# Worked Problems in Nanobody Design Against Antitoxin PezA

The target is the antitoxin PezA.

Target sequence: MNERLKQLRKELNMKQGDFATALSISQGHLSDIENNRKEVSDRVISICSLKFNVNEEWLRTGNGEMFNPMSEDEELDLYVGRISGGADEFKKNLIKTLCKLSEDEWDVLKKIISEMK

Starting nanobody, numbered sequentially like the target: QVQLVESGGGLVQTGGSLRLSCAASGRSLSRYDMGWFRQAPGKEREFVSSIWLLKGTTFYANSVKGRFTISRDNAKNTVYLQMNSLKAEDTAVYYCAAKFSTPVPAFSDSKYTYWGQGTQVTVSS

The two are predicted to dock like this:
Amino acid sequence: MNERLKQLRKELNMKQGDFATALSISQGHLSDIENNRKEVSDRVISICSLKFNVNEEWLRTGNGEMFNPMSEDEELDLYVGRISGGADEFKKNLIKTLCKLSEDEWDVLKKIISEMK
Amino acid sequence: QVQLVESGGGLVQTGGSLRLSCAASGRSLSRYDMGWFRQAPGKEREFVSSIWLLKGTTFYANSVKGRFTISRDNAKNTVYLQMNSLKAEDTAVYYCAAKFSTPVPAFSDSKYTYWGQGTQVTVSS
Repeated sequence: MNERLKQLRKELNMKQGDFATALSISQGHLSDIENNRKEVSDRVISICSLKFNVNEEWLRTGNGEMFNPMSEDEELDLYVGRISGGADEFKKNLIKTLCKLSEDEWDVLKKIISEMK
Repeated sequence: QVQLVESGGGLVQTGGSLRLSCAASGRSLSRYDMGWFRQAPGKEREFVSSIWLLKGTTFYANSVKGRFTISRDNAKNTVYLQMNSLKAEDTAVYYCAAKFSTPVPAFSDSKYTYWGQGTQVTVSS
């Protein structure tokens, strides 16, 4: 766990002082953790999950990916926002049109798309 | 294409305050992670502060924590850096930077795609 906390800091390209600041611990405390003189507390693990989106299982055990994936809803929000905040009027108008479709119109569109392969 | 223009730099005495602004054009910043970096003469560009969209989290370099505040105004498409209790060590060119938001926060300038031209901040004793 201690080595994975150091690996996380290196992956984020953070200086020890800046990382300690984000964890709300002293740089000396973080140095002790990274040199295996102190254990990683549950509080530090929780801060890593909340502030850095770290996969807690990965931090504790090494299993899985270092960071949690973006949810499909979060990803959709970001891509829709990318289009709505951009300058492409065609893409914006396409999104508006799709949002105005009735359920029957959606059913027709779904059938057409499924037949396109 | 995001274009970033910083403003609000200048000369200030130690202990003073400045508010930097970063106005964006071309695209809305509502889906971007934003950061401030600074470069003193003869030094490498260093992380100052960032705002990470996914968790709504702000980050600060240890050297500026408690003195600097990053904020965002999406209606004005602008990011701010409020700098209080300024020290001579804060003298640098300050850069605003943006990247499309991801589930991983970024603290290295190599992770940011769009950059402003910079604004000079000079803190005199």

Every structure here is a computer model, and whether each change helps or hurts binding is likewise a computed prediction that no experiment has checked.

## CDR2 and CDR3 around K51, F52 and M70

Problem. The starting nanobody is the current lead. In its CDR2, F59 lies against the target's K51 and F52; in its CDR3, S108 touches the target's N13. The first mutant changes both. Should F59→G/S108→D be avoided?

Solution. Yes, predicted binding drops, and by a large margin. The model no longer places either new residue reliably, so there are no new contacts to read. Glycine has no side chain to cover F52, which probably costs hydrophobic contact, but the pair cannot show how much S108→D contributes. The starting design remains the current lead.

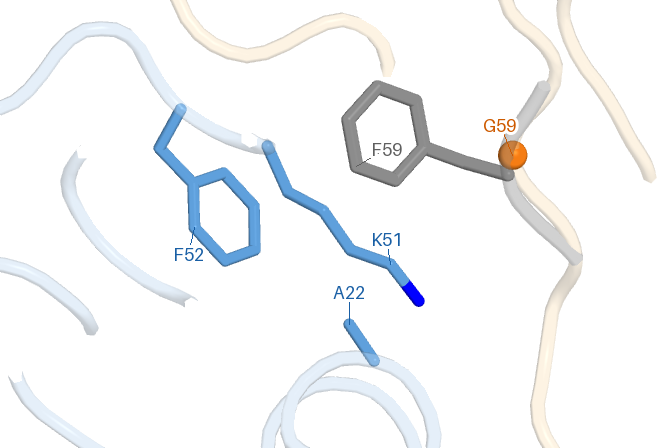
Close-up of F59→G, laid onto the earlier design's pose, with the old side chain in gray, the new one in orange and the target's A22, K51 and F52 in blue. Only one of the repeated predictions is pictured each time, with dashes for its possible hydrogen bonds; the text goes by what most predictions agree on, which may be fewer bonds.

Problem. P103 in CDR3 makes a backbone hydrogen bond to the target's N53 and rests on its M70. In a hypothetical where the current lead acquires P103→I, which direction would binding move?

Solution. Probably nowhere; the prediction stays flat. I103 keeps the contact with M70 but loses the hydrogen bond to N53. In CDR1, R27 gains a hydrogen bond to the backbone of the target's G86 but sits near the like-charged K92, while S28 loses its backbone hydrogen bond with G85 and R31 its contact with L78. Gains and losses may roughly cancel. The lead does not change.

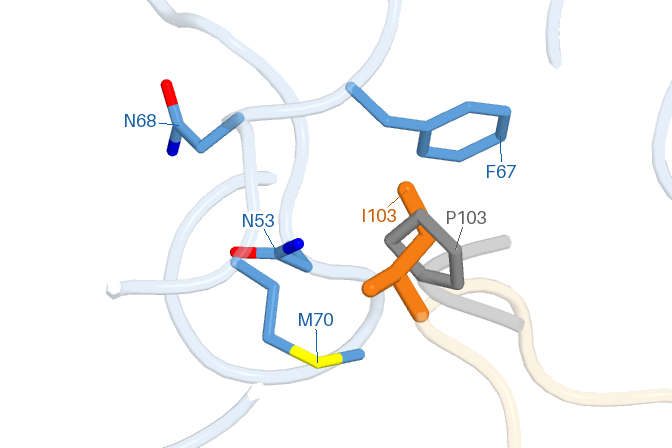
Close-up of P103→I with the target's N53, F67, N68 and M70.

Problem. Back to F59, still resting on the target's K51 and F52. This time the replacement is a larger aromatic residue, on its own. Is the current lead improved by F59→W?

Solution. It appears not; predicted binding worsens greatly. The model finds no dependable position for W59. Tryptophan is aromatic too, so aromaticity alone does not seem to be enough; its extra bulk may be hard to fit here. The starting design stays in the lead.

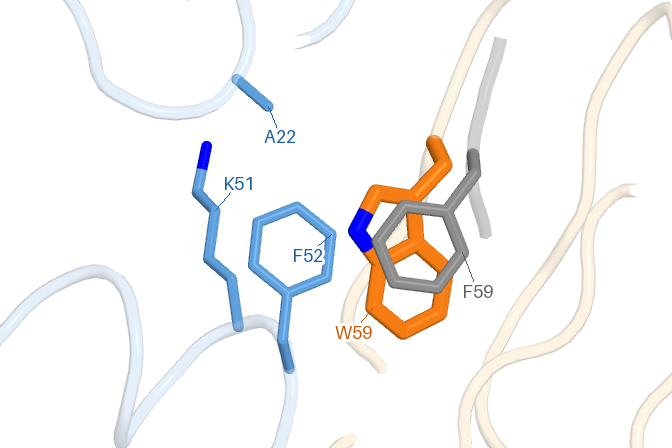
Close-up of F59→W with the target's A22, K51 and F52.

## CDR3 facing L78, R82 and F67

Problem. F100 in CDR3 lies against the target's L78 and R82. The next mutant swaps this aromatic ring for a small acid. Does the F100→D variant outperform the current lead at binding?

Solution. No, the two are predicted to perform alike. D100 holds no lasting contact with the target, even though R82 is nearby and oppositely charged. Elsewhere, the binder's K55 gains a salt bridge with the target's E74, while S28 loses its hydrogen bond with G85, R31 its contact with L78 and T57 its contact with K51. The new salt bridge may offset some of what is lost. The lead is unchanged.

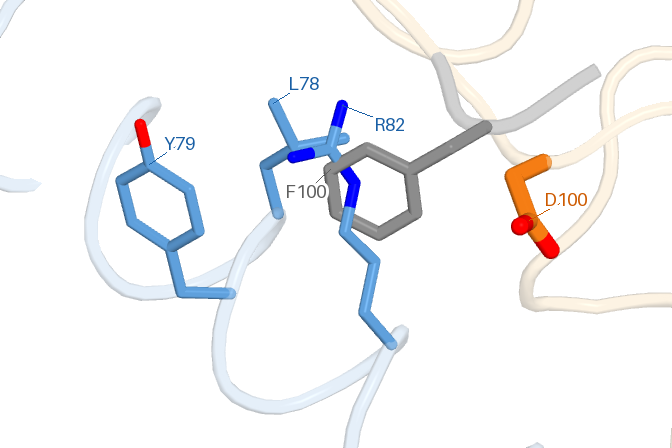
Close-up of F100→D with the target's L78, Y79 and R82.

Problem. Two substitutions come together: R27, in CDR1, lies against the target's G86, and V104, in CDR3, against its F67. Should R27→L/V104→N be avoided?

Solution. Yes, binding is predicted to drop. Neither L27 nor N104 gets a trustworthy placement. Asparagine is polar, so it is probably a poorer partner for F67 than valine, but R27→L changes at the same time and the loss cannot be divided between them. The current lead stands.

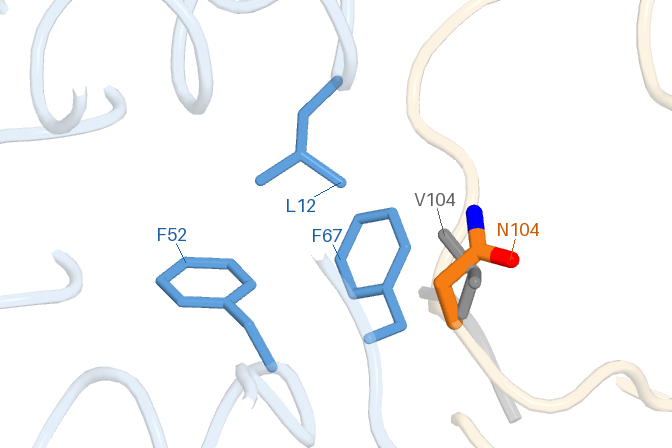
Close-up of V104→N with the target's L12, F52 and F67.

Problem. Now V104 changes alone, from a small hydrophobic residue touching the target's F67 to a large aromatic one. In a hypothetical where the current lead acquires V104→Y, which direction would binding move?

Solution. Downward, most likely. The modelled position of Y104 is too uncertain to interpret. Tyrosine could in principle stack on F67, yet the prediction is still worse, perhaps because the side chain is too large for the space valine fills. The starting design is still the lead.

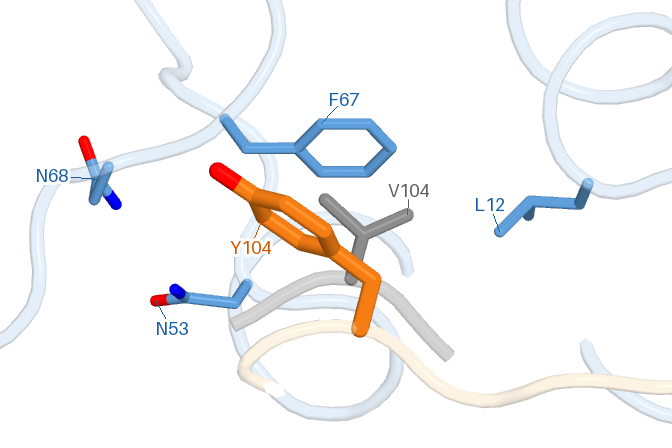
Close-up of V104→Y with the target's L12, N53, F67 and N68.

## CDR2 beside K51

Problem. T57 in CDR2 rests against the target's K51. The substitution removes one methyl group and keeps the hydroxyl. Is the current lead improved by T57→S?

Solution. It appears so; predicted binding is better. The side chain of S57 now hydrogen-bonds to the backbone of K51, and the neighbouring F59 picks up a contact with the target's A22. The smaller side chain may let CDR2 settle closer to the target. T57→S is carried forward, and this mutant becomes the current lead.

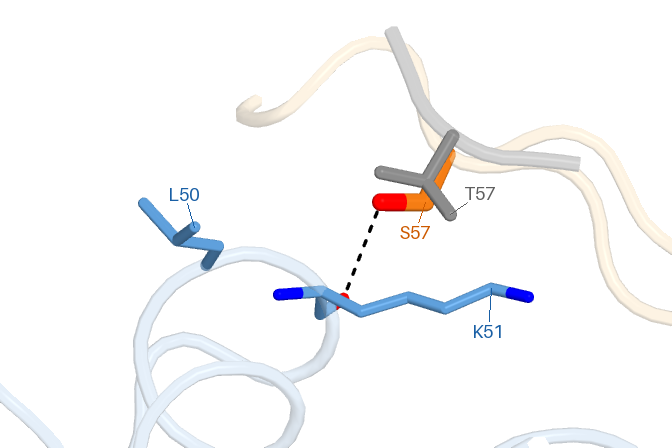
Close-up of T57→S with the target's L50 and K51.

Problem. In the new lead, the side chain of S57 hydrogen-bonds to the backbone of the target's K51, and S101 in CDR3 only grazes L78. Both change at once. Does the S57→D/S101→N variant outperform the current lead at binding?

Solution. No, it is predicted to underperform, and badly. The model cannot place D57 or N101 with confidence. An acid might be expected to suit positively charged K51, but any such attraction does not rescue this mutant; the larger, charged side chain may fit poorly where serine sits. With two substitutions, that remains a guess. The lead keeps S57 and S101.

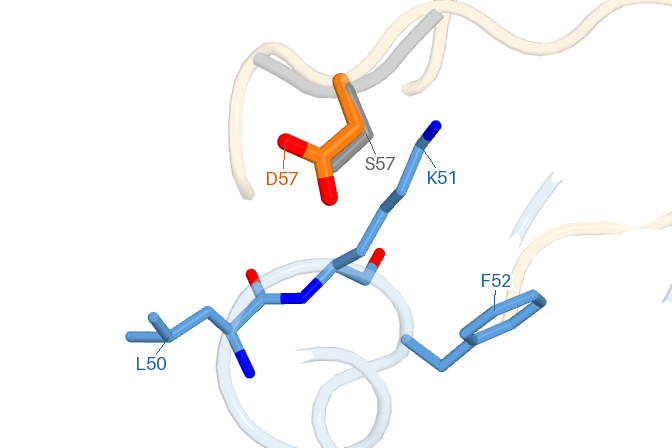
Close-up of S57→D, laid onto the earlier design's pose, with the target's L50, K51 and F52.

## The CDR3 edge at N13 and CDR1 at G85

Problem. S108 in CDR3 touches the target's N13. Here it changes alone, to a long, positively charged residue. Should S108→R be avoided?

Solution. Yes, predicted binding drops. R108 still touches N13, so the listed contacts do not explain the loss. One possibility is that holding a long, flexible side chain in place costs more than this contact returns. The lead does not change.

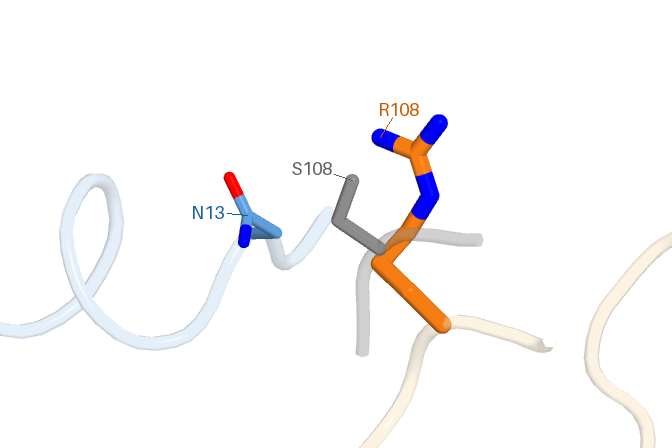
Close-up of S108→R with the target's N13.

Problem. S28 in CDR1 has no lasting contact with the target in the current lead, although in the starting design it pairs with G85 through a backbone hydrogen bond. In a hypothetical where the current lead acquires S28→Y, which direction would binding move?

Solution. Downward, most likely, and by a lot. Y28 has no reliable modelled position. A lack of contact does not make a site free to change: a large ring here probably crowds the space between CDR1 and the target. S28 stays in the lead.

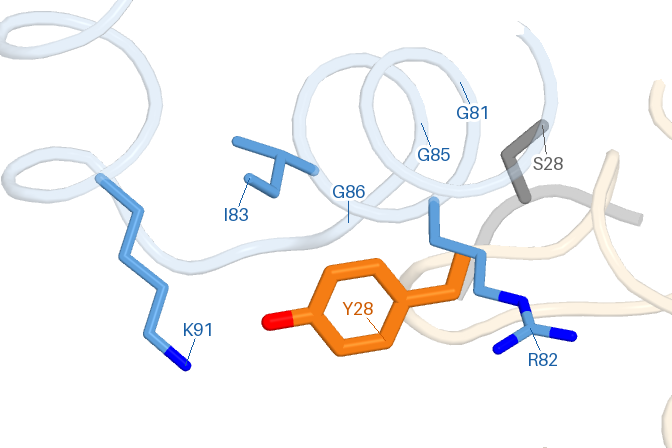
Close-up of S28→Y, laid onto the earlier design's pose, with the target's G81, R82, I83, G85, G86 and K91.

## The hydrophobic face of CDR3

Problem. P105 in CDR3 lies against the target's L12 and F52. Isoleucine is hydrophobic as well, but more flexible. Is the current lead improved by P105→I?

Solution. It appears not; predicted binding worsens sharply. The model is unsure where I105 goes. Since the hydrophobic character is kept, proline's rigidity may be what matters, by holding the loop in shape. The lead is unchanged.

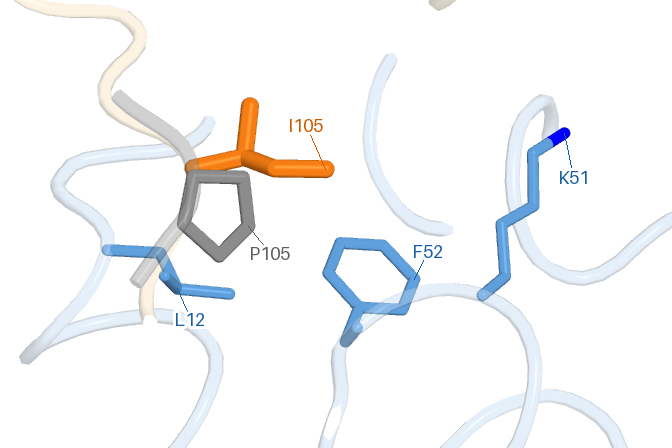
Close-up of P105→I, laid onto the earlier design's pose, with the target's L12, K51 and F52.

Problem. P103 returns, with its backbone hydrogen bond to the target's N53 and its contact with M70. Does the P103→V variant outperform the current lead at binding?

Solution. No, it is predicted to underperform. V103 still touches M70 but loses the hydrogen bond to N53. That loss is a tempting explanation, yet I103 loses the same bond and comes out level, though against an earlier lead. The contacts therefore leave the difference unexplained. P103 stays.

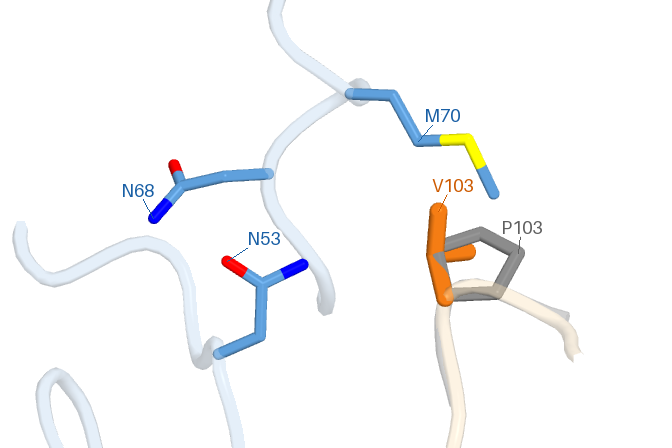
Close-up of P103→V with the target's N53, N68 and M70.

Problem. F107 in CDR3 reaches the target's L12, M14 and F52. The substitution keeps the ring and adds one hydroxyl. Should F107→Y be avoided?

Solution. Yes, binding is predicted to drop heavily. Y107 cannot be placed with confidence. The likely reason is that the polar hydroxyl is poorly matched to such hydrophobic surroundings. The lead keeps F107.

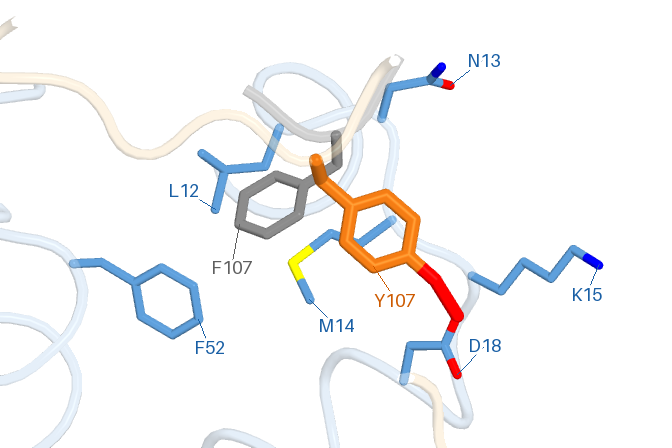
Close-up of F107→Y with the target's L12, N13, M14, K15, D18 and F52.

## CDR1 and CDR3 along the D77–G86 stretch

Problem. R31 in CDR1 uses its side chain to hydrogen-bond to the backbone of the target's D77, and it also touches G81. In a hypothetical where the current lead acquires R31→S, which direction would binding move?

Solution. Upward, most likely. The side chain of S31 hydrogen-bonds to the backbone of L78 and R82. Nearby, R27 gains a hydrogen bond to the backbone of R82, and F100 gains contacts with L78 and Y79. The shorter side chain may leave room for these neighbours to come closer. R31→S joins T57→S in the new current lead.

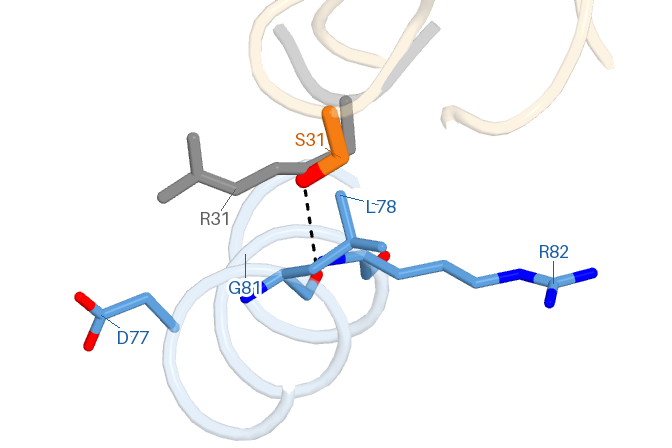
Close-up of R31→S with the target's D77, L78, G81 and R82.

Problem. In this lead, S28 has its backbone hydrogen bond with the target's G85, and F100 covers L78, Y79 and R82. Is the current lead improved by S28→T/F100→Y?

Solution. It appears not; predicted binding worsens. T28 only brushes G85, and its hydrogen bond is gone. Y100 keeps R82 but loses L78 and Y79, and S31 loses its hydrogen bond to R82. The added polar hydroxyl may suit L78 poorly, but the pair does not show which substitution does the harm. Neither is kept.

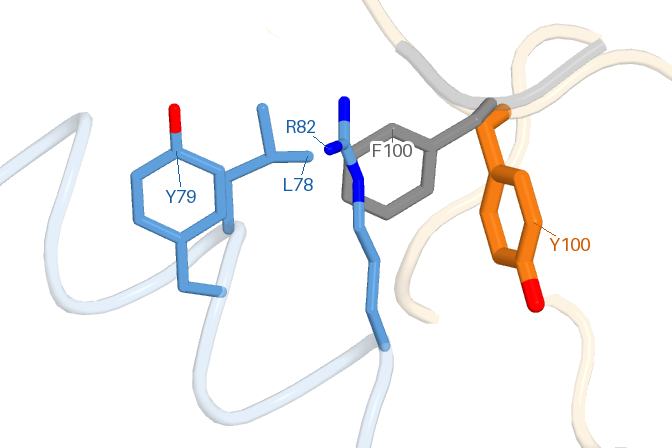
Close-up of F100→Y with the target's L78, Y79 and R82.

## The margins of CDR2 and CDR3

Problem. T58 in CDR2 and T102 in CDR3 sit at the rim, with only marginal contact to the target's K51 and M70 respectively. Does the T58→I/T102→S variant outperform the current lead at binding?

Solution. Yes, it is predicted to outperform. Yet I58 touches K51 no more than T58 does, and S102 has no lasting contact at all. The one listed gain is elsewhere, where R27 now also touches G85. The contacts barely account for the improvement, which cannot be assigned to either substitution. Both are carried forward.

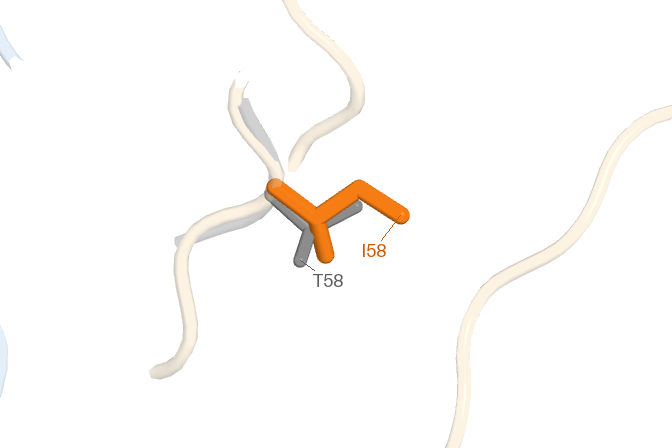
Close-up of T58→I, where no target residue is close enough to be drawn.

## The final design

The last mutant is the best overall. It carries R31→S, T57→S, T58→I and T102→S, and its predicted binding is far better than that of the starting nanobody.

Final nanobody: QVQLVESGGGLVQTGGSLRLSCAASGRSLSSYDMGWFRQAPGKEREFVSSIWLLKGSIFYANSVKGRFTISRDNAKNTVYLQMNSLKAEDTAVYYCAAKFSSPVPAFSDSKYTYWGQGTQVTVSS

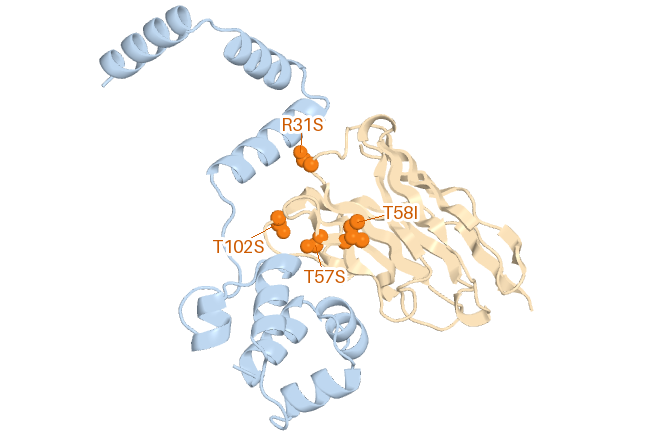
The whole final complex, with the target in pale blue, the binder in pale orange and the side chains that differ from the start as orange spheres.

## What PezA wants from a binder

The predictions favor a hydrophobic core facing the target's L12, M14, F52 and F67. F59 and F107 each do best as phenylalanine: tryptophan fails at the first and tyrosine at the second. P105 should stay proline, since isoleucine is not an adequate stand-in. V104 suits a compact hydrophobic side chain; tyrosine alone is worse, and asparagine also loses, though alongside another change.

Close to the target's backbone, small side chains look best. Serine is favored at 57 beside K51 and at 31 beside L78. At 28, serine is the safe choice: tyrosine is strongly disfavored, while threonine is tested only in a pair.

Some positions call for caution. P103 tolerates isoleucine but not valine, for reasons the contacts do not show. F100 touches L78, Y79 and R82 in the final model, yet aspartate there comes out level in the starting design, so its importance is uncertain. At 108, arginine is worse than serine. The gain from I58 and S102 belongs to the pair until they are tested apart.

Polar contacts frame this core in the final model: E46 with K15, K55 with E74, and N62 with D18 and T21. None of these three binder residues is varied here, so keeping them is sensible but untested.

Above all, the predictions advise against adding bulk or charge at closely fitted positions, and against assuming that a chemically similar residue will do the same job.